Interviewer: What surface of the target does this nanobody cover?

Designer: A mostly helical face of a PqqD family protein from the Bacteroidota/Chlorobiota group, where helices from near both ends of the chain lie beside a few strand residues. All structures and binding effects here come from a model's predictions, not from measurement.

Interviewer: The target sequence is: MDFLRRRKILKDKNYLDLTPVRKVEYEQEGNLVTLLIPKFTSAFAVKFIVPRMKSRYIKLKLDELGSASWLEIDDNTNVRELCNRLRNKLGDKIEPVEERLTRFLTRLYMEKIISFKEIEGEKL

The starting nanobody, numbered sequentially rather than by an antibody scheme, is: ELQLVESGGGLVQAGGSLTVSCAASGSISNALLMGWSRQAPGKERELVAEITALGRTSYADTVKGRFTISRDNAKNTLYLQMNSLKPEDTAMYYCAALVYGPRDRGLTEYWGQGTQVTVSG

Predicted complex (target, then binder):
């Protein structure tokens, strides 16, 4: 029940009070972000297979708003304050910011690209 | 409304292989997650495998190395290839999808009715 558990955990929380935590590396060119999402995570594959591969990552290019949202995550700021900061920086471009950021973070969370500090360690 | 219909279940000998399929009534390309759960008689439903929008997979420990989840967005179909089957794999297998609904503004779960897999021997 992994994704059902994740769905239930988010349903039981006020989403704006959650603190996102980055779980993948990224590259930055100017103001644009490319996420480096590992293809394999097992210790065997990382040690013996990945070094011989042409590419060990799925590279996911974020658009301007996704890049700004990703860069604002500092592992210590809840979604409510992130919305405020993004609104102040981007104005109407990011509105409605609460809906847009929530959908963006939810997609990243379901991909395990982020987690939330308040729910780390809960059984999945 | 998305409808999910499982098929391909049946009786198979221990050590055998079986593929179950899940046909969706509409596009699955926007699903955040799809997966297979199973329920044996007298037991709770448990997650077997899941696949994300980016195609990343995860498996229950009891099926790792034996089961493979995949999806074909062009055919709106989710698959579970089951190899090296054991009697303990006997269960009703359910397909599920987690999707942002256009009218709900939030995440919606869709479930199929299930397909029975019975492993003898």
């Amino acid at each position: 029940m992994d994704f059902l558990r994740r769905r239930k955990i988010l349903k039981d929380k006020n989403y704006l009070d959650l603190t996102p935590v980055r779980k993948v590396e990224y590259e930055q060119e100017g103001n644009l972000v490319t996420l480096l999402i590992p293809k394999f995570t097992s210790a065997f594959a990382v040690k013996f297979i990945v070094p011989r591969m042409k590419s060990r990552y799925i590279k996911l290019k974020l658009d301007e708003l996704g890049s700004a949202s990703w860069l604002e995550i500092d592992d210590n700021t809840n979604v409510r304050e992130l919305c405020n900061r993004l609104r102040n920086k981007l104005g109407d471009k990011i509105e409605p910011v609460e809906e847009r950021l929530t959908r963006f973070l939810t997609r990243l969370y379901m991909e395990k690209i982020i987690s939330f500090k308040e729910i780390e360690g809960e059984k999945l | 409304e998305l409808q999910l219909v499982e098929s391909g279940g049946g009786l198979v000998q221990a050590g055998g292989s079986l593929t179950v399929s899940c046909a969706a009534s509409g596009s699955i390309s926007n699903a955040l997650l799809m997966g297979w759960s199973r329920q044996a008689p007298g037991k709770e439903r448990e997650l077997v495998a899941e696949i994300t929008a980016l195609g990343r997979t995860s498996y229950a420990d009891t099926v790792k190395g034996r089961f493979t989840i995949s999806r074909d967005n062009a055919k709106n179909t989710l698959y579970l290839q089951m190899n090296s089957l054991k009697p303990e794999d006997t269960a009703m297998y359910y397909c599920a999808a987690l999707v942002y609904g256009p009218r709900d503004r939030g995440l919606t779960e869709y479930w199929g009715q299930g397909t029975q897999v019975t492993v003898s021997g």

What happens in the first step, with L32V in CDR1 and L107D in CDR3?

Designer: The pair ranks far worse, so the start remains the incumbent. Binder L32 originally rests against target R107 and M110, and binder L107 against target R7. The variant cannot be placed reliably. Lost hydrophobic packing is a plausible cause, but neither substitution can be blamed alone.

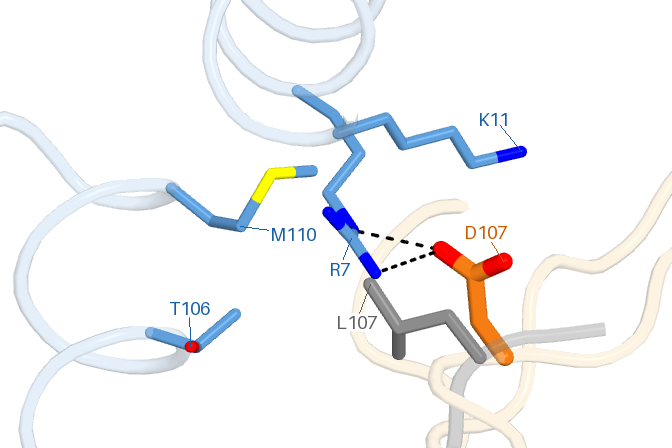
L107D near target R7, K11, T106 and M110, with the old side chain gray, the new one orange and target residues blue. Here and below, any dashes link polar atoms that lie close in one sampled model; the text goes by what most predictions agree on, which may be fewer bonds.

Interviewer: What about G106R in CDR3?

Designer: It ranks better and becomes the incumbent. Neither glycine nor arginine touches the target steadily, so the effect may be indirect. Binder Y100 gains contact with target Y15 and a hydrogen bond to target T102. Binder E50 loses both its salt bridge to target R6 and a like-charge encounter with target D2.

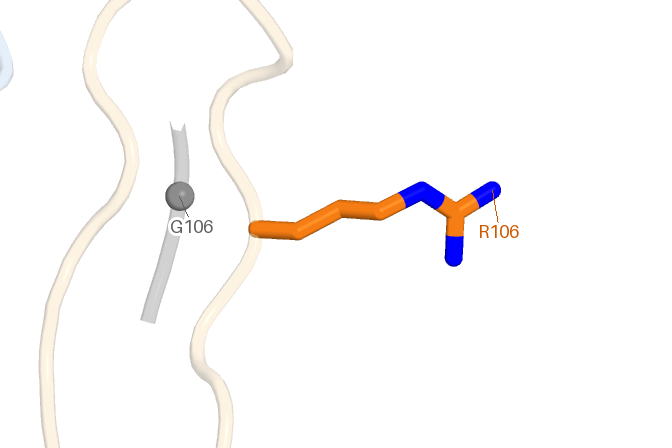
G106R, with no target residue close enough to draw.

Interviewer: And T108V, in the same loop?

Designer: The calculation strongly disfavors it, and it is dropped. Neither side chain holds a target contact, yet binder L54 loses target L60, and binder R105 loses target L16 and its salt bridge to target E98. Valine is similar in shape, so threonine's hydroxyl may support the loop.

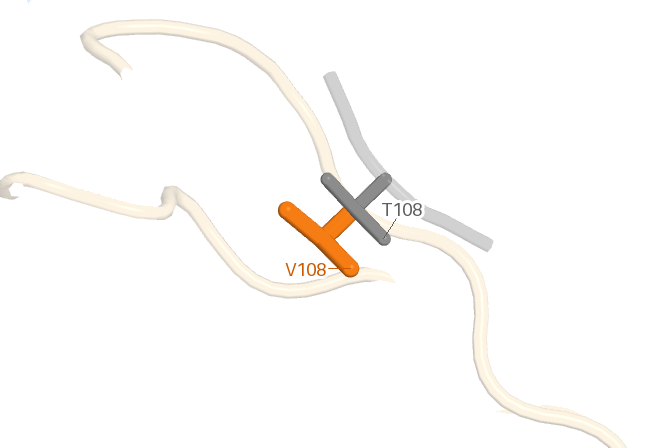
T108V, with no target residue within drawing range.

Interviewer: How do L33V in CDR1 and A53Q in CDR2 fare?

Designer: Together they are predicted to bind better, and both carry forward. The smaller valine still meets target F3, and glutamine keeps the backbone hydrogen bond to target E111. Binder L47 gains contact with target F3, and binder E50 regains its salt bridge, although CDR3 gives up some contacts. The fit around F3 may improve, but the credit cannot be divided.

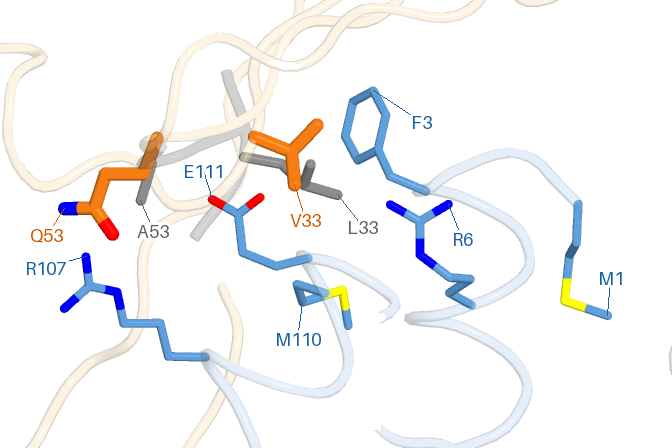
L33V and A53Q with target F3, R6, R107, M110 and E111.

Interviewer: What does L54K in CDR2 do?

Designer: It ranks far worse, and leucine stays. Binder L54 lies against target L60 and E111, with a backbone hydrogen bond to the latter. Lysine might seem a natural partner for glutamate, but no dependable pose emerges. A charge probably suits the hydrophobic surface around L60 poorly.

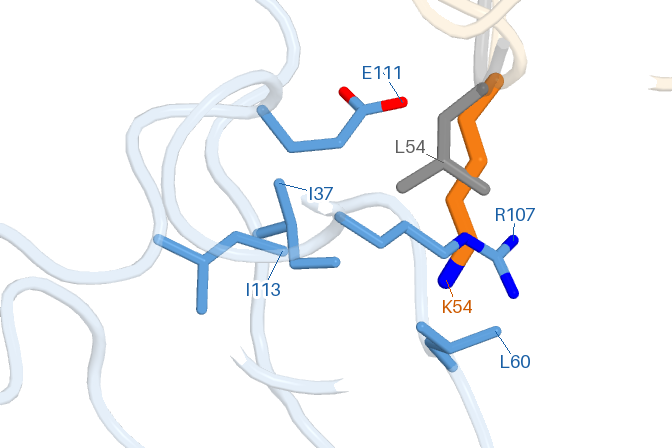
L54K laid onto the earlier design's pose, near target I37, L60, E111 and I113.

Interviewer: Suppose CDR3 takes L98V and L107V.

Designer: Predicted binding is worse, so the incumbent holds. At binder position 98, valine keeps target F3 and M110 but loses R7. At binder position 107, it keeps the packing and backbone bond with target R7 but loses T106. The shorter side chains seem to cover less of the helices.

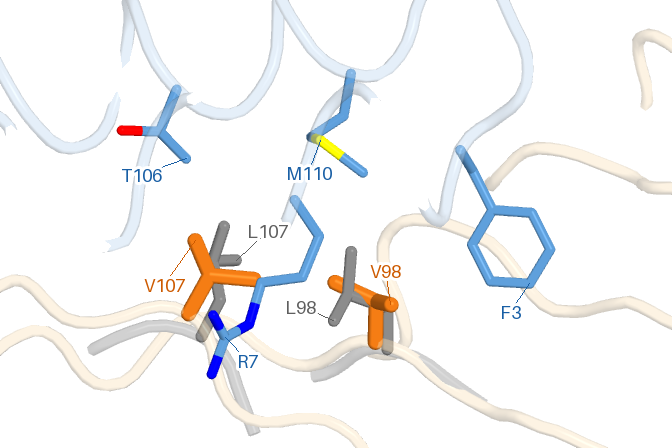
L98V and L107V beside target F3, R7, T106 and M110.

Interviewer: And L98I with E109D, also in CDR3?

Designer: That step ranks about level and is not adopted. Isoleucine preserves leucine's contacts with target F3, R7 and M110. Aspartate loses glutamate's packing against target L4 and R7 but retains the R7 salt bridge. Keeping the same kinds of chemistry may be enough here.

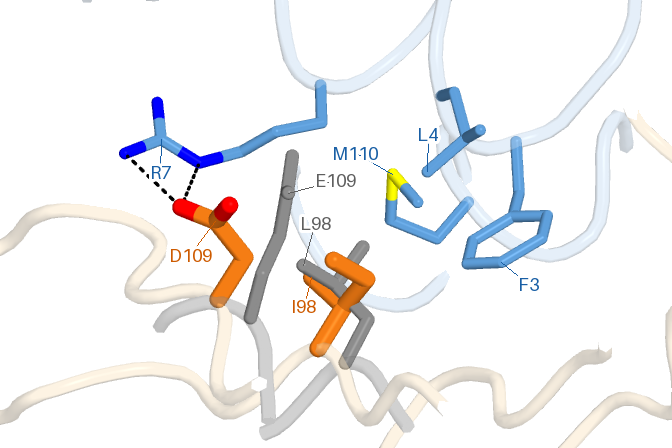
L98I and E109D with target F3, L4, R7 and M110.

Interviewer: What about E109Y?

Designer: It is predicted to bind far worse, and glutamate remains. Tyrosine still touches target R7, but the salt bridge and the contact with target L4 disappear, and the pose shifts. Alongside the aspartate result, this suggests that negative charge matters at this position.

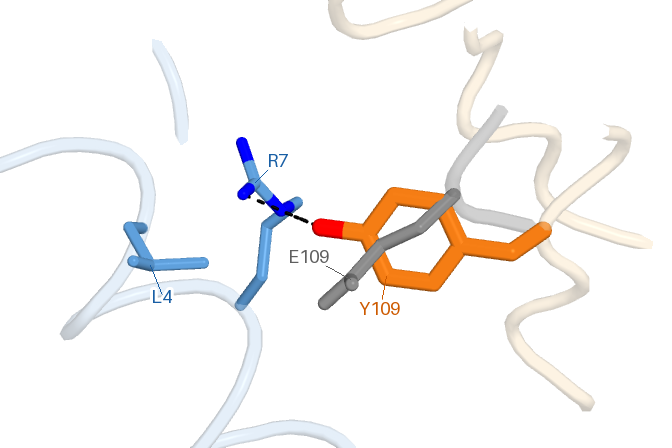
E109Y beside target L4 and R7.

Interviewer: How does V33M with Q53L compare?

Designer: It is heavily disfavored and set aside. Methionine touches target F3 as valine does, while leucine keeps the backbone bond to target E111 and adds contact with target R107. Binder L47 loses target L4, and binder L107 loses target T106, but other contacts form. These changes do not clearly explain so large a drop.

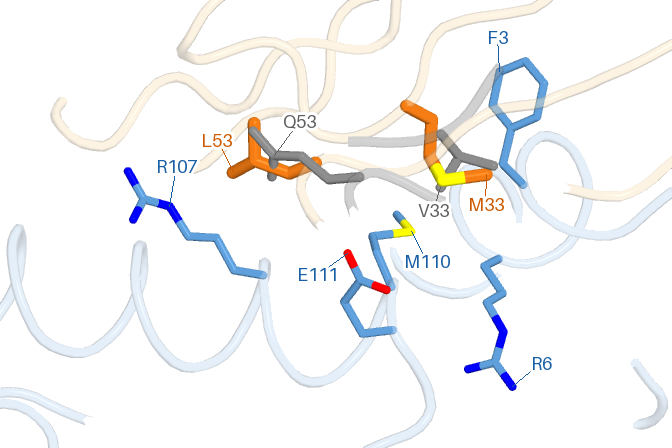
V33M and Q53L with target F3, R6, R107, M110 and E111.

Interviewer: What comes of L54Y together with Y100A in CDR3?

Designer: The pair ranks worse, and neither is kept. Binder Y54 reaches farther, to target I37 and I58, but loses the backbone bond to target E111. Binder A100 gives up the ring's packing against target R103 and T106, touching target R107 instead. Either loss could account for the result.

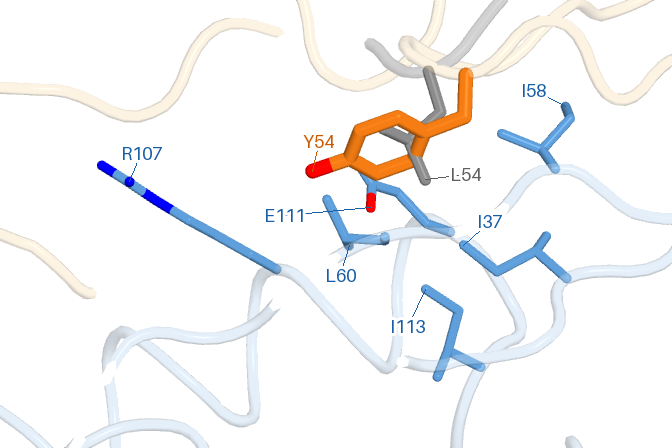
L54Y among target I37, I58, L60, E111 and I113.

Interviewer: And Q53F with R56F, both in CDR2?

Designer: The calculation disfavors them, leaving the incumbent in place. Binder F53 keeps its backbone bond and adds contact with target R107. Binder F56 still covers target I37 and I58 and adds K39, but cannot replace arginine's hydrogen bonds to the backbone of target P38 and E111. Those bonds may be worth more than the added packing.

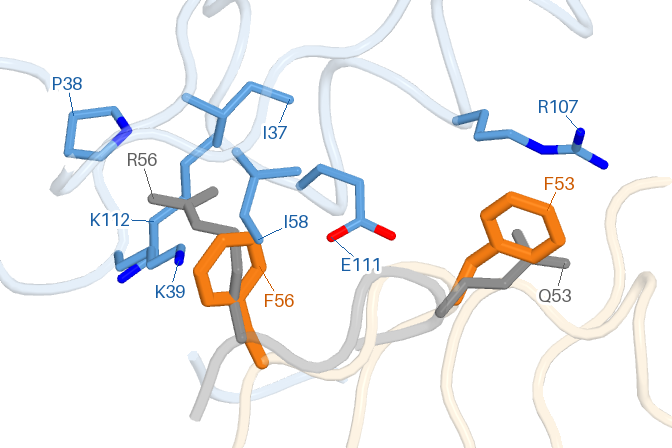
Q53F and R56F near target I37, P38, K39, I58, R107 and E111.

Interviewer: What happens with L98G?

Designer: Predicted binding is far worse, so leucine stays. Its side chain spans target F3, R7 and M110, whereas glycine only grazes F3. Binder L107 also loses its backbone bond to target R7. Glycine probably leaves a gap in the interface and loosens the loop.

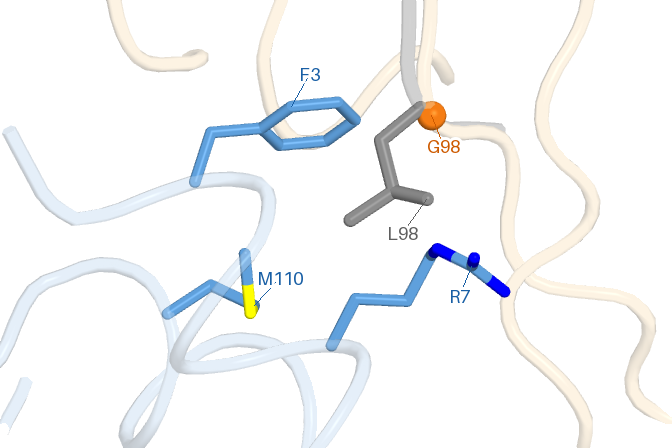
L98G with target F3, R7 and M110.

Interviewer: And G101S in CDR3?

Designer: It is favored by the calculation and joins the incumbent. Neither residue has a lasting target contact, but binder L32 gains packing against target T106, and binder Q53 and Y100 gain hydrogen bonds to target R107 and T102, respectively. Serine is less flexible than glycine and may steady a useful loop shape.

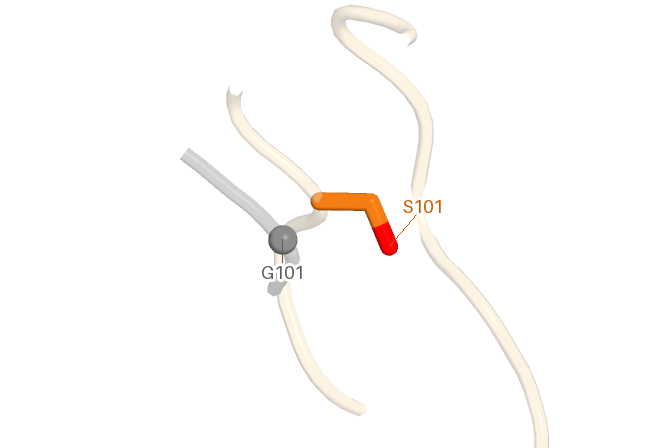
G101S, with no target residue near enough to show.

Interviewer: What does L98V do alone on this incumbent?

Designer: The ranking is essentially unchanged, and leucine is retained. Valine reaches the same target F3, R7 and M110, though the two newly gained hydrogen bonds vanish. This hints that L107V causes the earlier pair's decline, but the backgrounds differ.

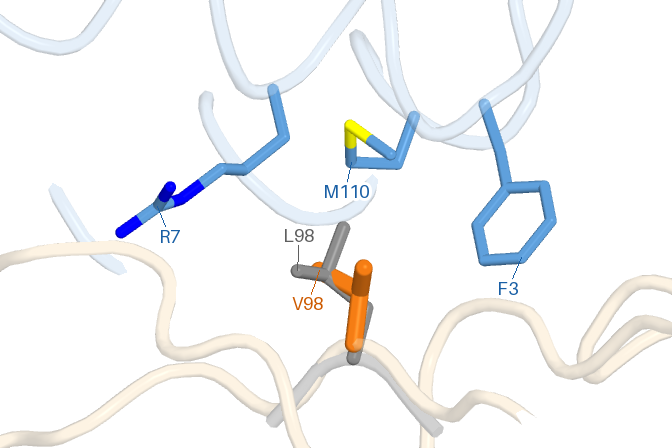
L98V beside target F3, R7 and M110.

Interviewer: And T108V, now with binder S101 present?

Designer: It ranks worse and is not carried forward. Again neither residue contacts the target steadily, and here binder E109 loses target L4. A penalty in both backgrounds supports an indirect, structural role for threonine.

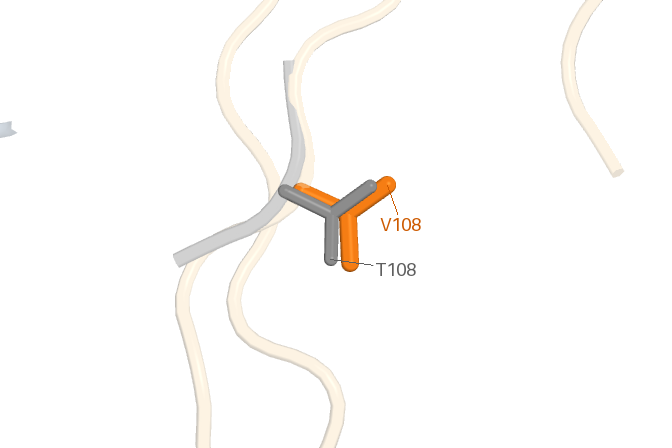
T108V, with no target residue close enough to appear.

Interviewer: Which design ranks best overall?

Designer: The one carrying L33V, A53Q, G101S and G106R. It is predicted to bind far better than the start, with a confidently modelled interface. Its sequence is: ELQLVESGGGLVQAGGSLTVSCAASGSISNALVMGWSRQAPGKERELVAEITQLGRTSYADTVKGRFTISRDNAKNTLYLQMNSLKPEDTAMYYCAALVYSPRDRRLTEYWGQGTQVTVSG

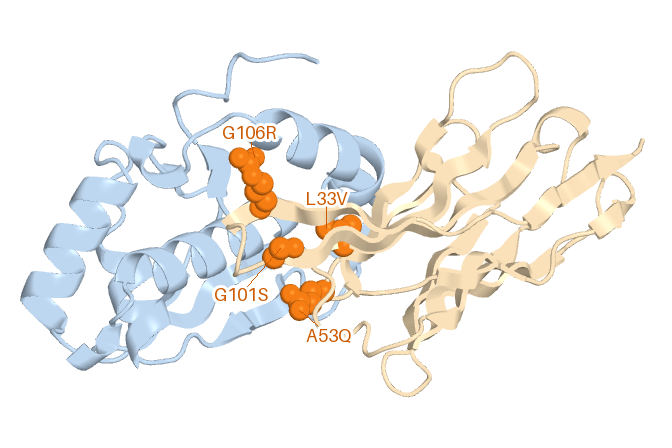
The whole final complex, with the target pale blue, the binder pale orange and side chains that differ from the start as orange spheres.

Interviewer: So what does this target want from a binder?

Designer: The predictions favor hydrophobic cover over target F3 and M110, supplied by binder L32, V33, L47, L98 and L107. Binder position 98 tolerates isoleucine or valine, but not glycine. Around that core, they favor acidic side chains at binder positions 50 and 109, facing target R6 and R7, and binder Y100 lying against target R103 and T106.

In CDR2, the favored design surrounds target E111 with hydrogen bonds from binder T52, R56 and the backbone at 53 and 54, while binder L54 and R56 cover the strands. Away from direct contact, the predictions prefer binder S101, R106 and T108, perhaps for loop shape.

The single substitutions to avoid are L54K, L98G, T108V and E109Y. The paired steps also caution against shortening binder L107, or trading hydrogen bonds in CDR2 for aromatic bulk.